User: How can a binder cover a patchy surface, where greasy side chains on helices and strands lie beside charged groups that need water or a polar partner? The target is a HicB-like antitoxin domain protein from Enterococcus, and the design is a 94-residue helical minibinder.

Target: MIFYGKSPIIVYPAIFSPENNTYNVTFPDVAEAITFGEDIPEDVIMAQSALGLALYERTQIPPASSPKDIHLKSDEDFVVMISLDLNEYRRKNHAKIVRKNTSIPEWLNILAEKENINFSQTLTDALKQKLGV

Starting binder: SEEQEERMLEFTREAVRLLRRLARSRRDPEALLEAFRELARFVRDILSPEDREELDAFQALAEEHGFDPEEQADAARAFMEVLVVRAGQELLRQ

Computed backbone of the complex, before any changes:
């Protein structure tokens, strides 16, 4: 793939607000990207996740504010620049329940339909049991 | 708008409070279920019909089976963090 100078990496300023030795995370430019973490490394990971969750379905993403233009409400707040490869996030992360097409033998399908078995619920239950959830 | 910004600020403050409660309850199954219930009540009427159905399905399983191992607690937190973002998106569309 030839790189055209377009960055696959998005970067947005996050506001880290201390609370009880942890930090709440918000984004001035992406109001729905809300989370928190127990320490700075976790906050960065959670911030990236919240940013991806908010933006992964969008065709146009909002412009990022300059960190110099951000008004902090408390002297204890600080700005952290959070980067995310949004295309990689889209490939790797499925944050909502996903419909799956599956193939089963026709004879089994006929029997299951005759017994009025709910395919989706049966698959969900089997997966949860196998994963121990 | 100023009204939308104020609604988002109020939503953000409460959402973070409830997410923290959920996360800090991860080792107490009864507390975890109650924290889940409170966060679910907070977001349910804001969510889209599709996301509301997902919430109700997850909640029905949680009510029937409970949250026993810590891995189920982590799954509950991850699920609700998605729904908090989705609720915020619905609020911004109003």
């Amino acid at each position: 793939m030839i790189f055209y100078g377009k960055s696959p990496i998005i970067v947005y300023p996050a506001i880290f607000s201390p609370e009880n030795n942890t930090y709440n995370v918000t984004f001035p430019d992406v109001a729905e990207a809300i989370t928190f973490g127990e320490d700075i490394p976790e906050d960065v990971i959670m911030a990236q996740s919240a940013l991806g969750l908010a933006l992964y379905e969008r065709t146009q993403i909002p412009p990022a504010s300059s960190p110099k233009d951000i008004h902090l409400k408390s002297d204890e707040d600080f700005v952290v620049m959070i980067s995310l490869d949004l295309n990689e996030y889209r490939r790797k992360n499925h944050a909502k329940i996903v419909r799956k097409n599956t193939s089963i033998p026709e004879w089994l399908n006929i029997l299951a339909e005759k017994e009025n078995i709910n395919f989706s619920q049966t698959l969900t239950d089997a997966l949860k049991q196998k994963l121990g959830v | 708008s100023e009204e939308q910004e104020e609604r988002m600020l109020e939503f953000t403050r409460e959402a973070v409070r409830l997410l923290r409660r959920l996360a800090r309850s991860r080792r107490d199954p009864e507390a975890l279920l109650e924290a889940f219930r409170e966060l679910a009540r907070f977001v349910r009427d804001i969510l889209s019909p599709e996301d509301r159905e997902e919430l109700d399905a997850f909640q029905a399983l949680a009510e029937e089976h409970g949250f026993d191992p810590e891995e189920q607690a982590d799954a509950a937190r991850a699920f609700m963090e998605v729904l908090v973002v989705r609720a915020g998106q619905e609020l911004l569309r109003q």

Reply: It has to match both shape and chemistry. All structures and binding outcomes here are computed, and none is measured. Each mutant is compared with the baseline, the best design so far.

User: Does R77K weaken binding?

Reply: Yes, it is predicted to. Binder Arg77, on helix 4, rests against target Phe36, hydrogen-bonds to its backbone and forms a salt bridge with target Glu42. Lysine keeps the charge but yields no reliable pose, suggesting that arginine's broad, flat tip matters.

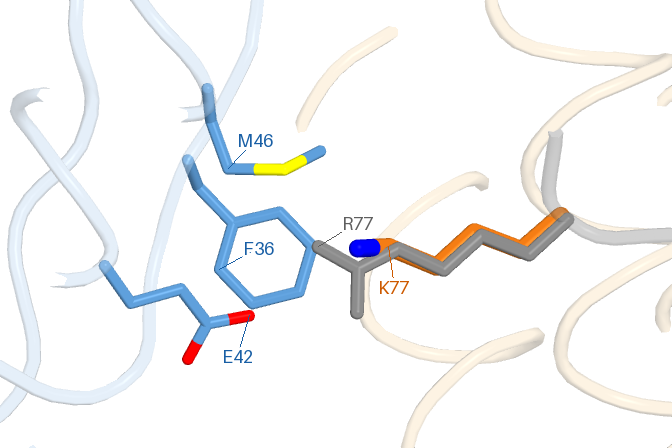
R77K overlaid on the earlier pose, with the old side chain gray, the new one orange, and target Phe36, Glu42 and Met46 blue. These views use one predicted model apiece and draw its polar contacts as dashes; the text goes by what most predictions agree on, which may be fewer bonds.

User: True or false: L61I changes binding very little.

Reply: True, as modelled, so the baseline stays. The pose shifts, but neither leucine nor isoleucine at this helix 3 position touches the target consistently.

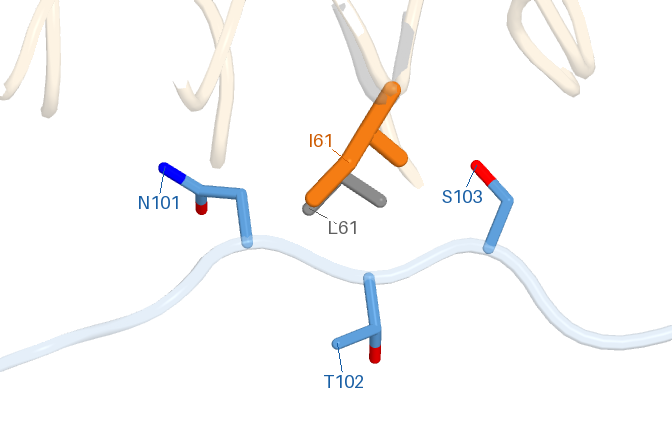
L61I in the new pose, with target Asn101, Thr102 and Ser103.

User: Is V82H+G88L+Q89Y a stronger or weaker binder than the baseline?

Reply: Much weaker in the prediction. On the baseline's helix 4, Val82 meets target Leu53, Gly88 grazes target Glu32, and Gln89 lies against Glu32 while hydrogen-bonding to the target's Ala54 backbone. The mutant has no dependable pose. Crowding or buried polarity could be responsible, but no single swap can be blamed.

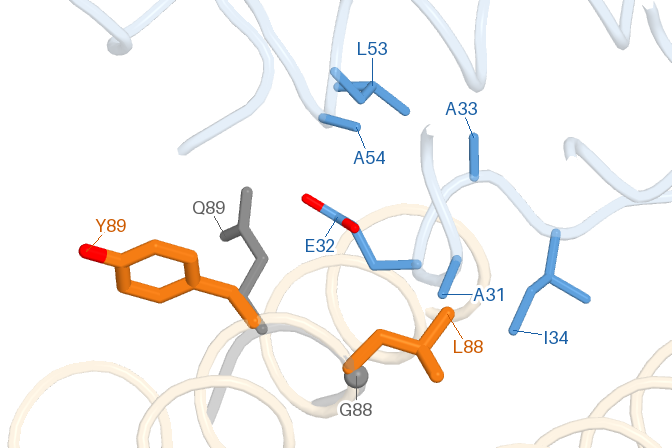
Q89Y and G88L overlaid on the earlier pose, with target Glu32, Leu53 and Ala54.

User: What is the expected outcome of R20E?

Reply: Probably greatly diminished binding. Binder Arg20, on helix 1, pairs with target Glu19, leans on target Phe36 and hydrogen-bonds to target Thr22 and Asn24. Glutamate gives no convincing pose, plausibly because it repels Glu19 and cannot donate those bonds.

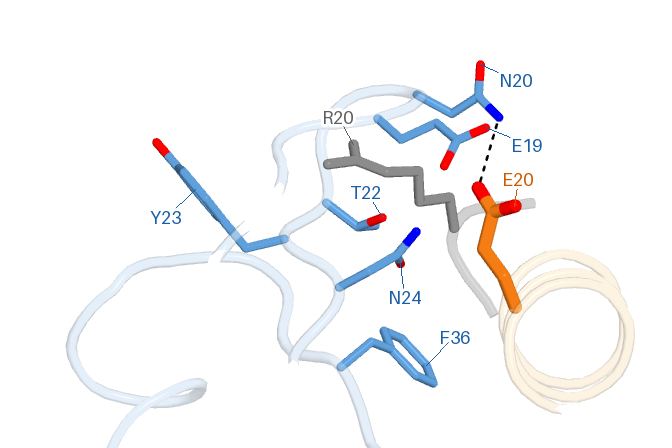
R20E with target Glu19, Thr22, Asn24 and Phe36.

User: Does F58I make this a better binder?

Reply: Yes, by prediction, and it becomes the baseline. Binder Phe58, on helix 3, has no lasting target contact, whereas isoleucine reaches target Leu127 in a shifted pose. The smaller hydrophobe may let the helices fit together better.

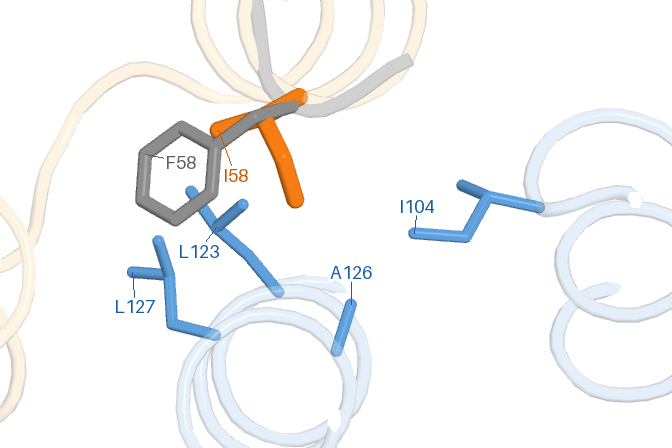
F58I in the new pose, with target Leu123, Ala126 and Leu127.

User: Does V85A weaken binding?

Reply: Yes, predicted binding falls sharply. Binder Val85, on helix 4, nestles against target Leu53 and Ala54. Alanine gives no reliable pose and probably leaves that nonpolar patch underfilled.

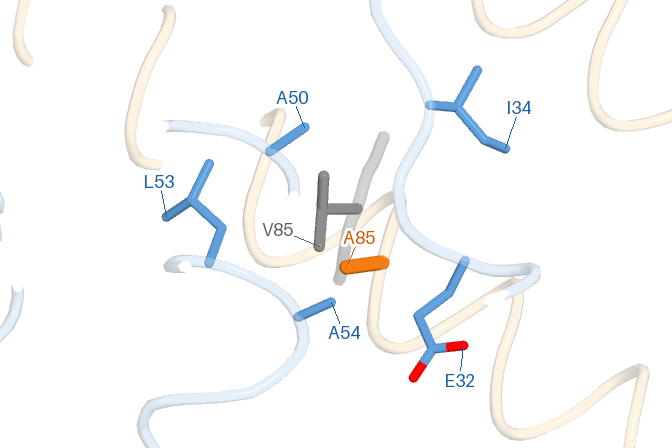
V85A with target Glu32, Leu53 and Ala54.

User: True or false: Q89S makes little difference.

Reply: True in the prediction, and it is not kept. Serine trades glutamine's packing on target Glu32 and bond to the target's Ala54 backbone for a hydrogen bond to Glu32. The pose shifts and binder Phe79 meets target Trp107, so gains may offset losses.

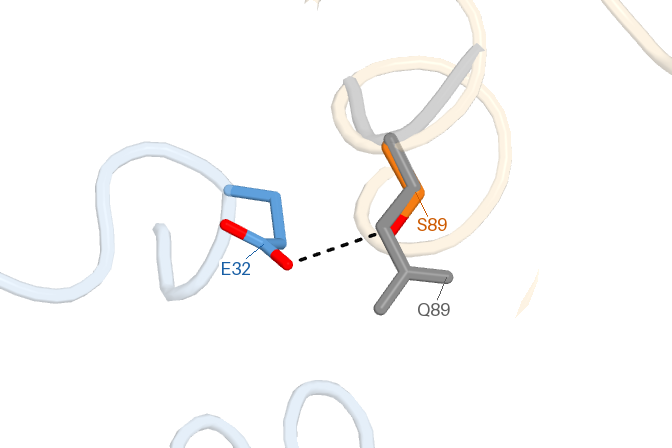
Q89S in the new pose, with target Glu32.

User: Is the L9E mutant stronger or weaker than the baseline?

Reply: Much stronger, as computed, and it is the new baseline. Binder Leu9, on helix 1, only brushes target Lys73, while glutamate forms a salt bridge with it, the likely source of the gain. Elsewhere, binder Arg77 gains contact with target Met46, and binder Arg20 loses a hydrogen bond to the target's Glu19 backbone.

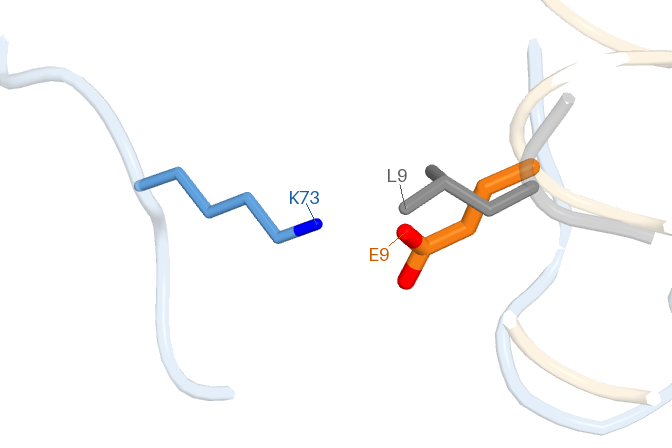
L9E with target Lys73.

User: What should we expect from E71R?

Reply: Probably far poorer binding. Neither side chain at this binder loop position holds a steady target contact. The pose moves and binder Arg20 regains its bond to the target backbone, but the contacts do not explain the loss.

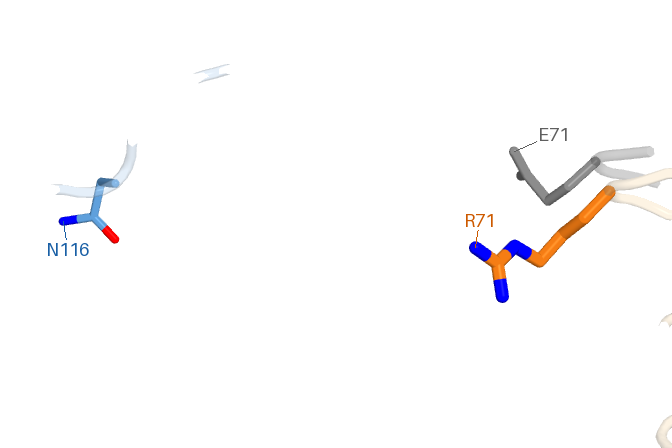
E71R with target Asn116.

User: Does R27N+V85L+L92E improve the binder?

Reply: No, it is predicted to be far worse. Binder Arg27, in a loop, has no regular target partner. On helix 4, Val85 contacts target Glu32, Leu53 and Ala54, and Leu92 covers target Ala31 and Glu32. The mutant has no trustworthy pose. Its Leu85 might crowd the patch, or its Glu92 repel Glu32, but the effects cannot be separated.

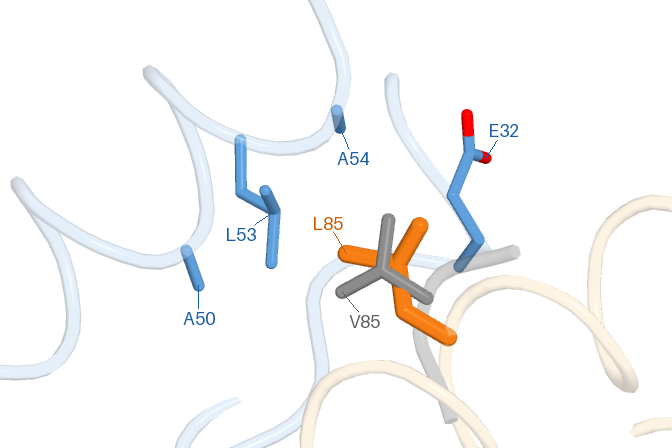
V85L with target Glu32, Leu53 and Ala54.

User: Does D68V weaken binding?

Reply: Yes, severely, according to the prediction. Neither aspartate nor valine in this binder loop steadily engages the target. The pose shifts and binder Arg77 leaves target Met46, which hardly explains so large a drop.

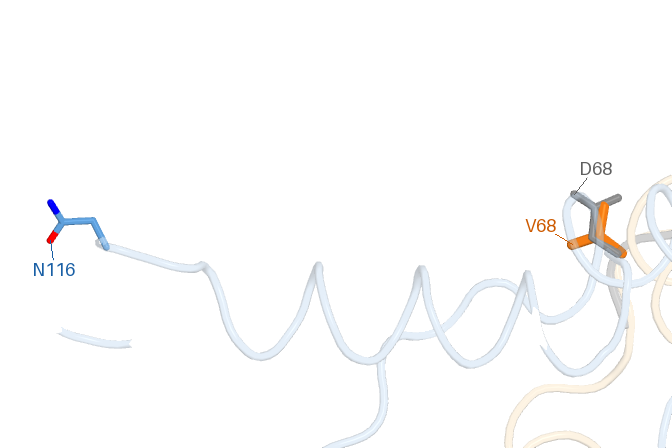
D68V with target Asn116.

User: True or false: E81M changes binding very little.

Reply: False; modelled binding deteriorates. Binder Glu81, on helix 4, hydrogen-bonds to target Thr35. Methionine instead lies against target Thr35, Met46 and Ser49, while binder Arg77 loses Met46. The added packing apparently cannot replace the polar bond.

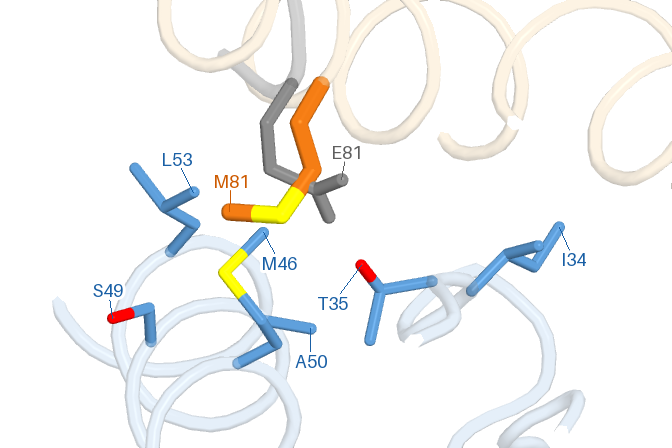
E81M with target Thr35, Met46 and Ser49.

User: Is E81V stronger or weaker than the baseline?

Reply: Far weaker, by prediction. Valine cannot make glutamate's bond to target Thr35, and no credible pose emerges. It also lacks methionine's reach, which may explain the steeper loss.

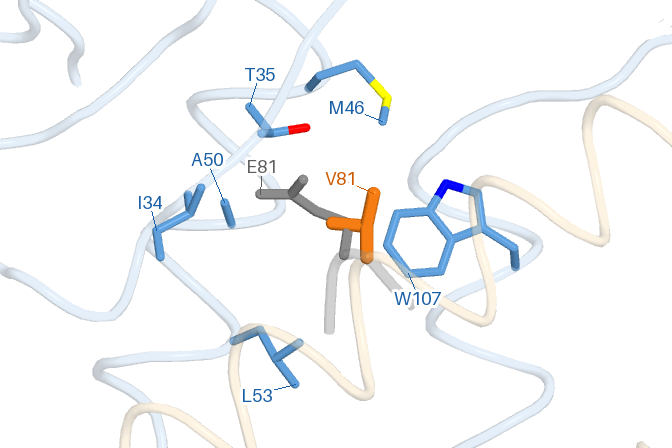
E81V with target Thr35, Met46 and Leu53.

User: What is the expected outcome of V16L+F79V+Q89Y?

Reply: Probably improved binding, and all three swaps enter the baseline. On binder helix 1, Leu16 keeps valine's contact with target Asn24 and adds target Ile34 and Thr35. On helix 4, Val79 meets target Trp107 and Leu111, where phenylalanine had no steady partner. Binder Tyr89 keeps target Glu32 and exchanges the backbone bond for contact with target Arg58.

The pose shifts, with binder Arg24 losing a bond to the target's Asn20 backbone and binder Arg77 leaving target Met46. Broader packing may outweigh those losses, though no swap earns the credit alone.

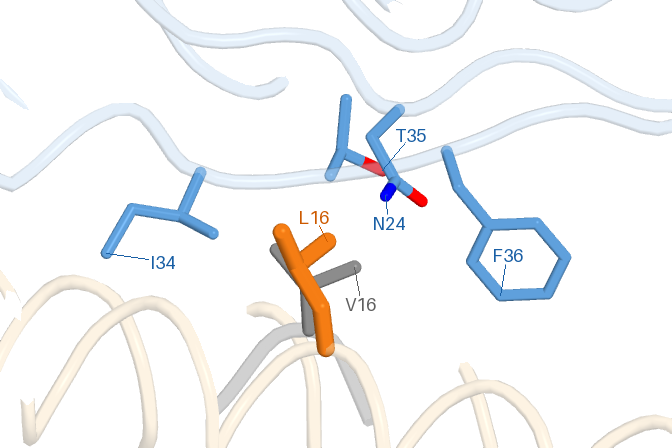
V16L with target Asn24, Ile34 and Thr35.

User: Does D74T make a better binder?

Reply: No, predicted binding is about the same, and the baseline stands. On binder helix 4, Asp74 skims target Glu115 and threonine skims target Leu111. Binder Ala57 gains contact with target Lys130, while binder Arg20 loses its salt bridge to target Glu19.

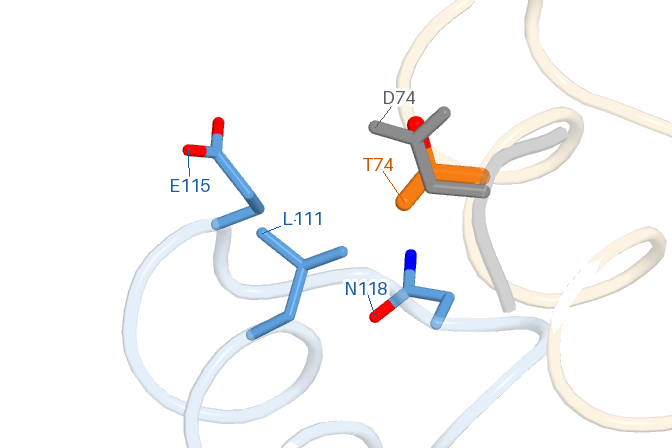
D74T with target Leu111, Glu115 and Asn118.

User: Does V85R weaken binding?

Reply: Yes, a large loss is predicted. Arginine still touches target Glu32, Leu53 and Ala54, but the pose shifts. Binder Arg20 loses its salt bridge, and binder Glu81 and Val82 part from target Met46 and Leu53, respectively. Together with the alanine result, this suggests a space sized for valine.

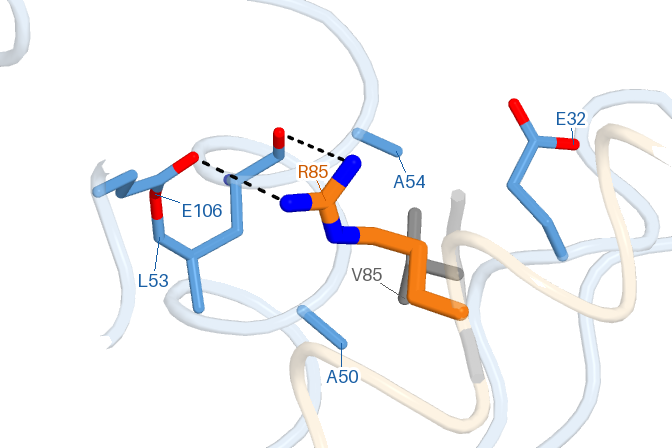
V85R with target Glu32, Leu53 and Ala54.

User: True or false: R77V leaves binding nearly unchanged.

Reply: False; computed binding declines. Valine loses arginine's packing and backbone bond at target Phe36 and finds no steady replacement. In the shifted pose, binder Leu16 reaches Phe36, but binder Arg20 loses its salt bridge, and binder Gln72 and Glu81 leave target Phe119 and Met46. As with lysine, arginine's tip seems to be missed.

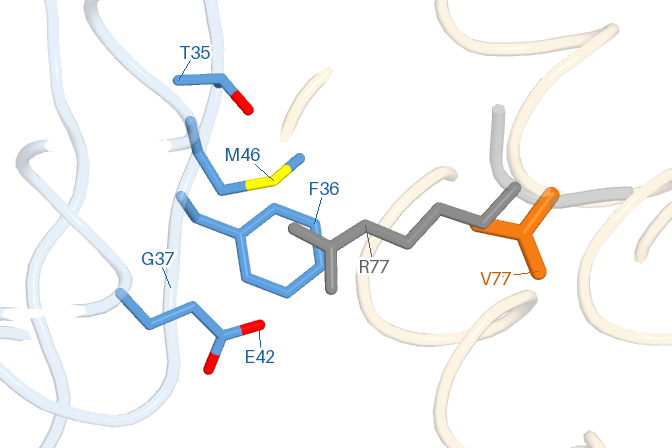
R77V with target Phe36, Glu42 and Met46.

User: Which design is best overall?

Reply: The one carrying L9E+V16L+F58I+F79V+Q89Y. It is predicted to bind far better than the start, with a confidently modelled interface.

Its sequence: SEEQEERMEEFTREALRLLRRLARSRRDPEALLEAFRELARFVRDILSPEDREELDAIQALAEEHGFDPEEQADAARAVMEVLVVRAGYELLRQ

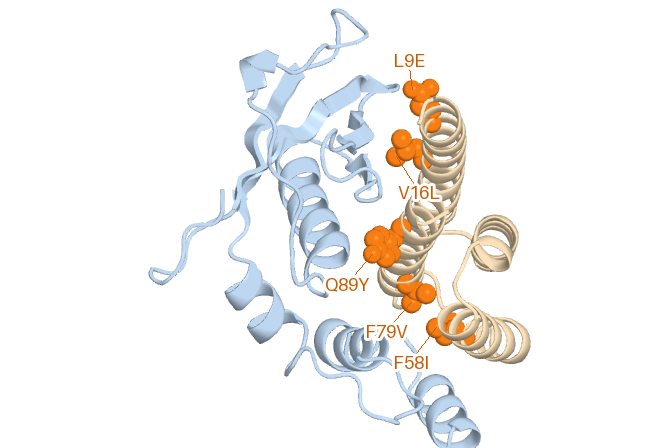
The final complex, with the target pale blue, the binder pale orange and side chains that differ from the start as orange spheres.

User: What does this target want from a binder?

Reply: The predictions favor specific polar partners: binder Glu9 for target Lys73, binder Arg20 for target Glu19, Thr22 and Asn24, binder Arg77 for the target's Phe36 backbone, and binder Glu81 for target Thr35.

They also favor compact hydrophobes, with binder Val85 against target Leu53 and Ala54, and binder Ile58, which finally rests on target Trp107. Binder Leu16, Val79 and Tyr89 are supported only as a set.

On the binder, they argue against reversing the charge at 20, substituting lysine or valine at 77, making 81 nonpolar, and putting a tiny or long charged side chain at 85. They also favor keeping the binder's loop acids Asp68 and Glu71, although the contacts do not show why.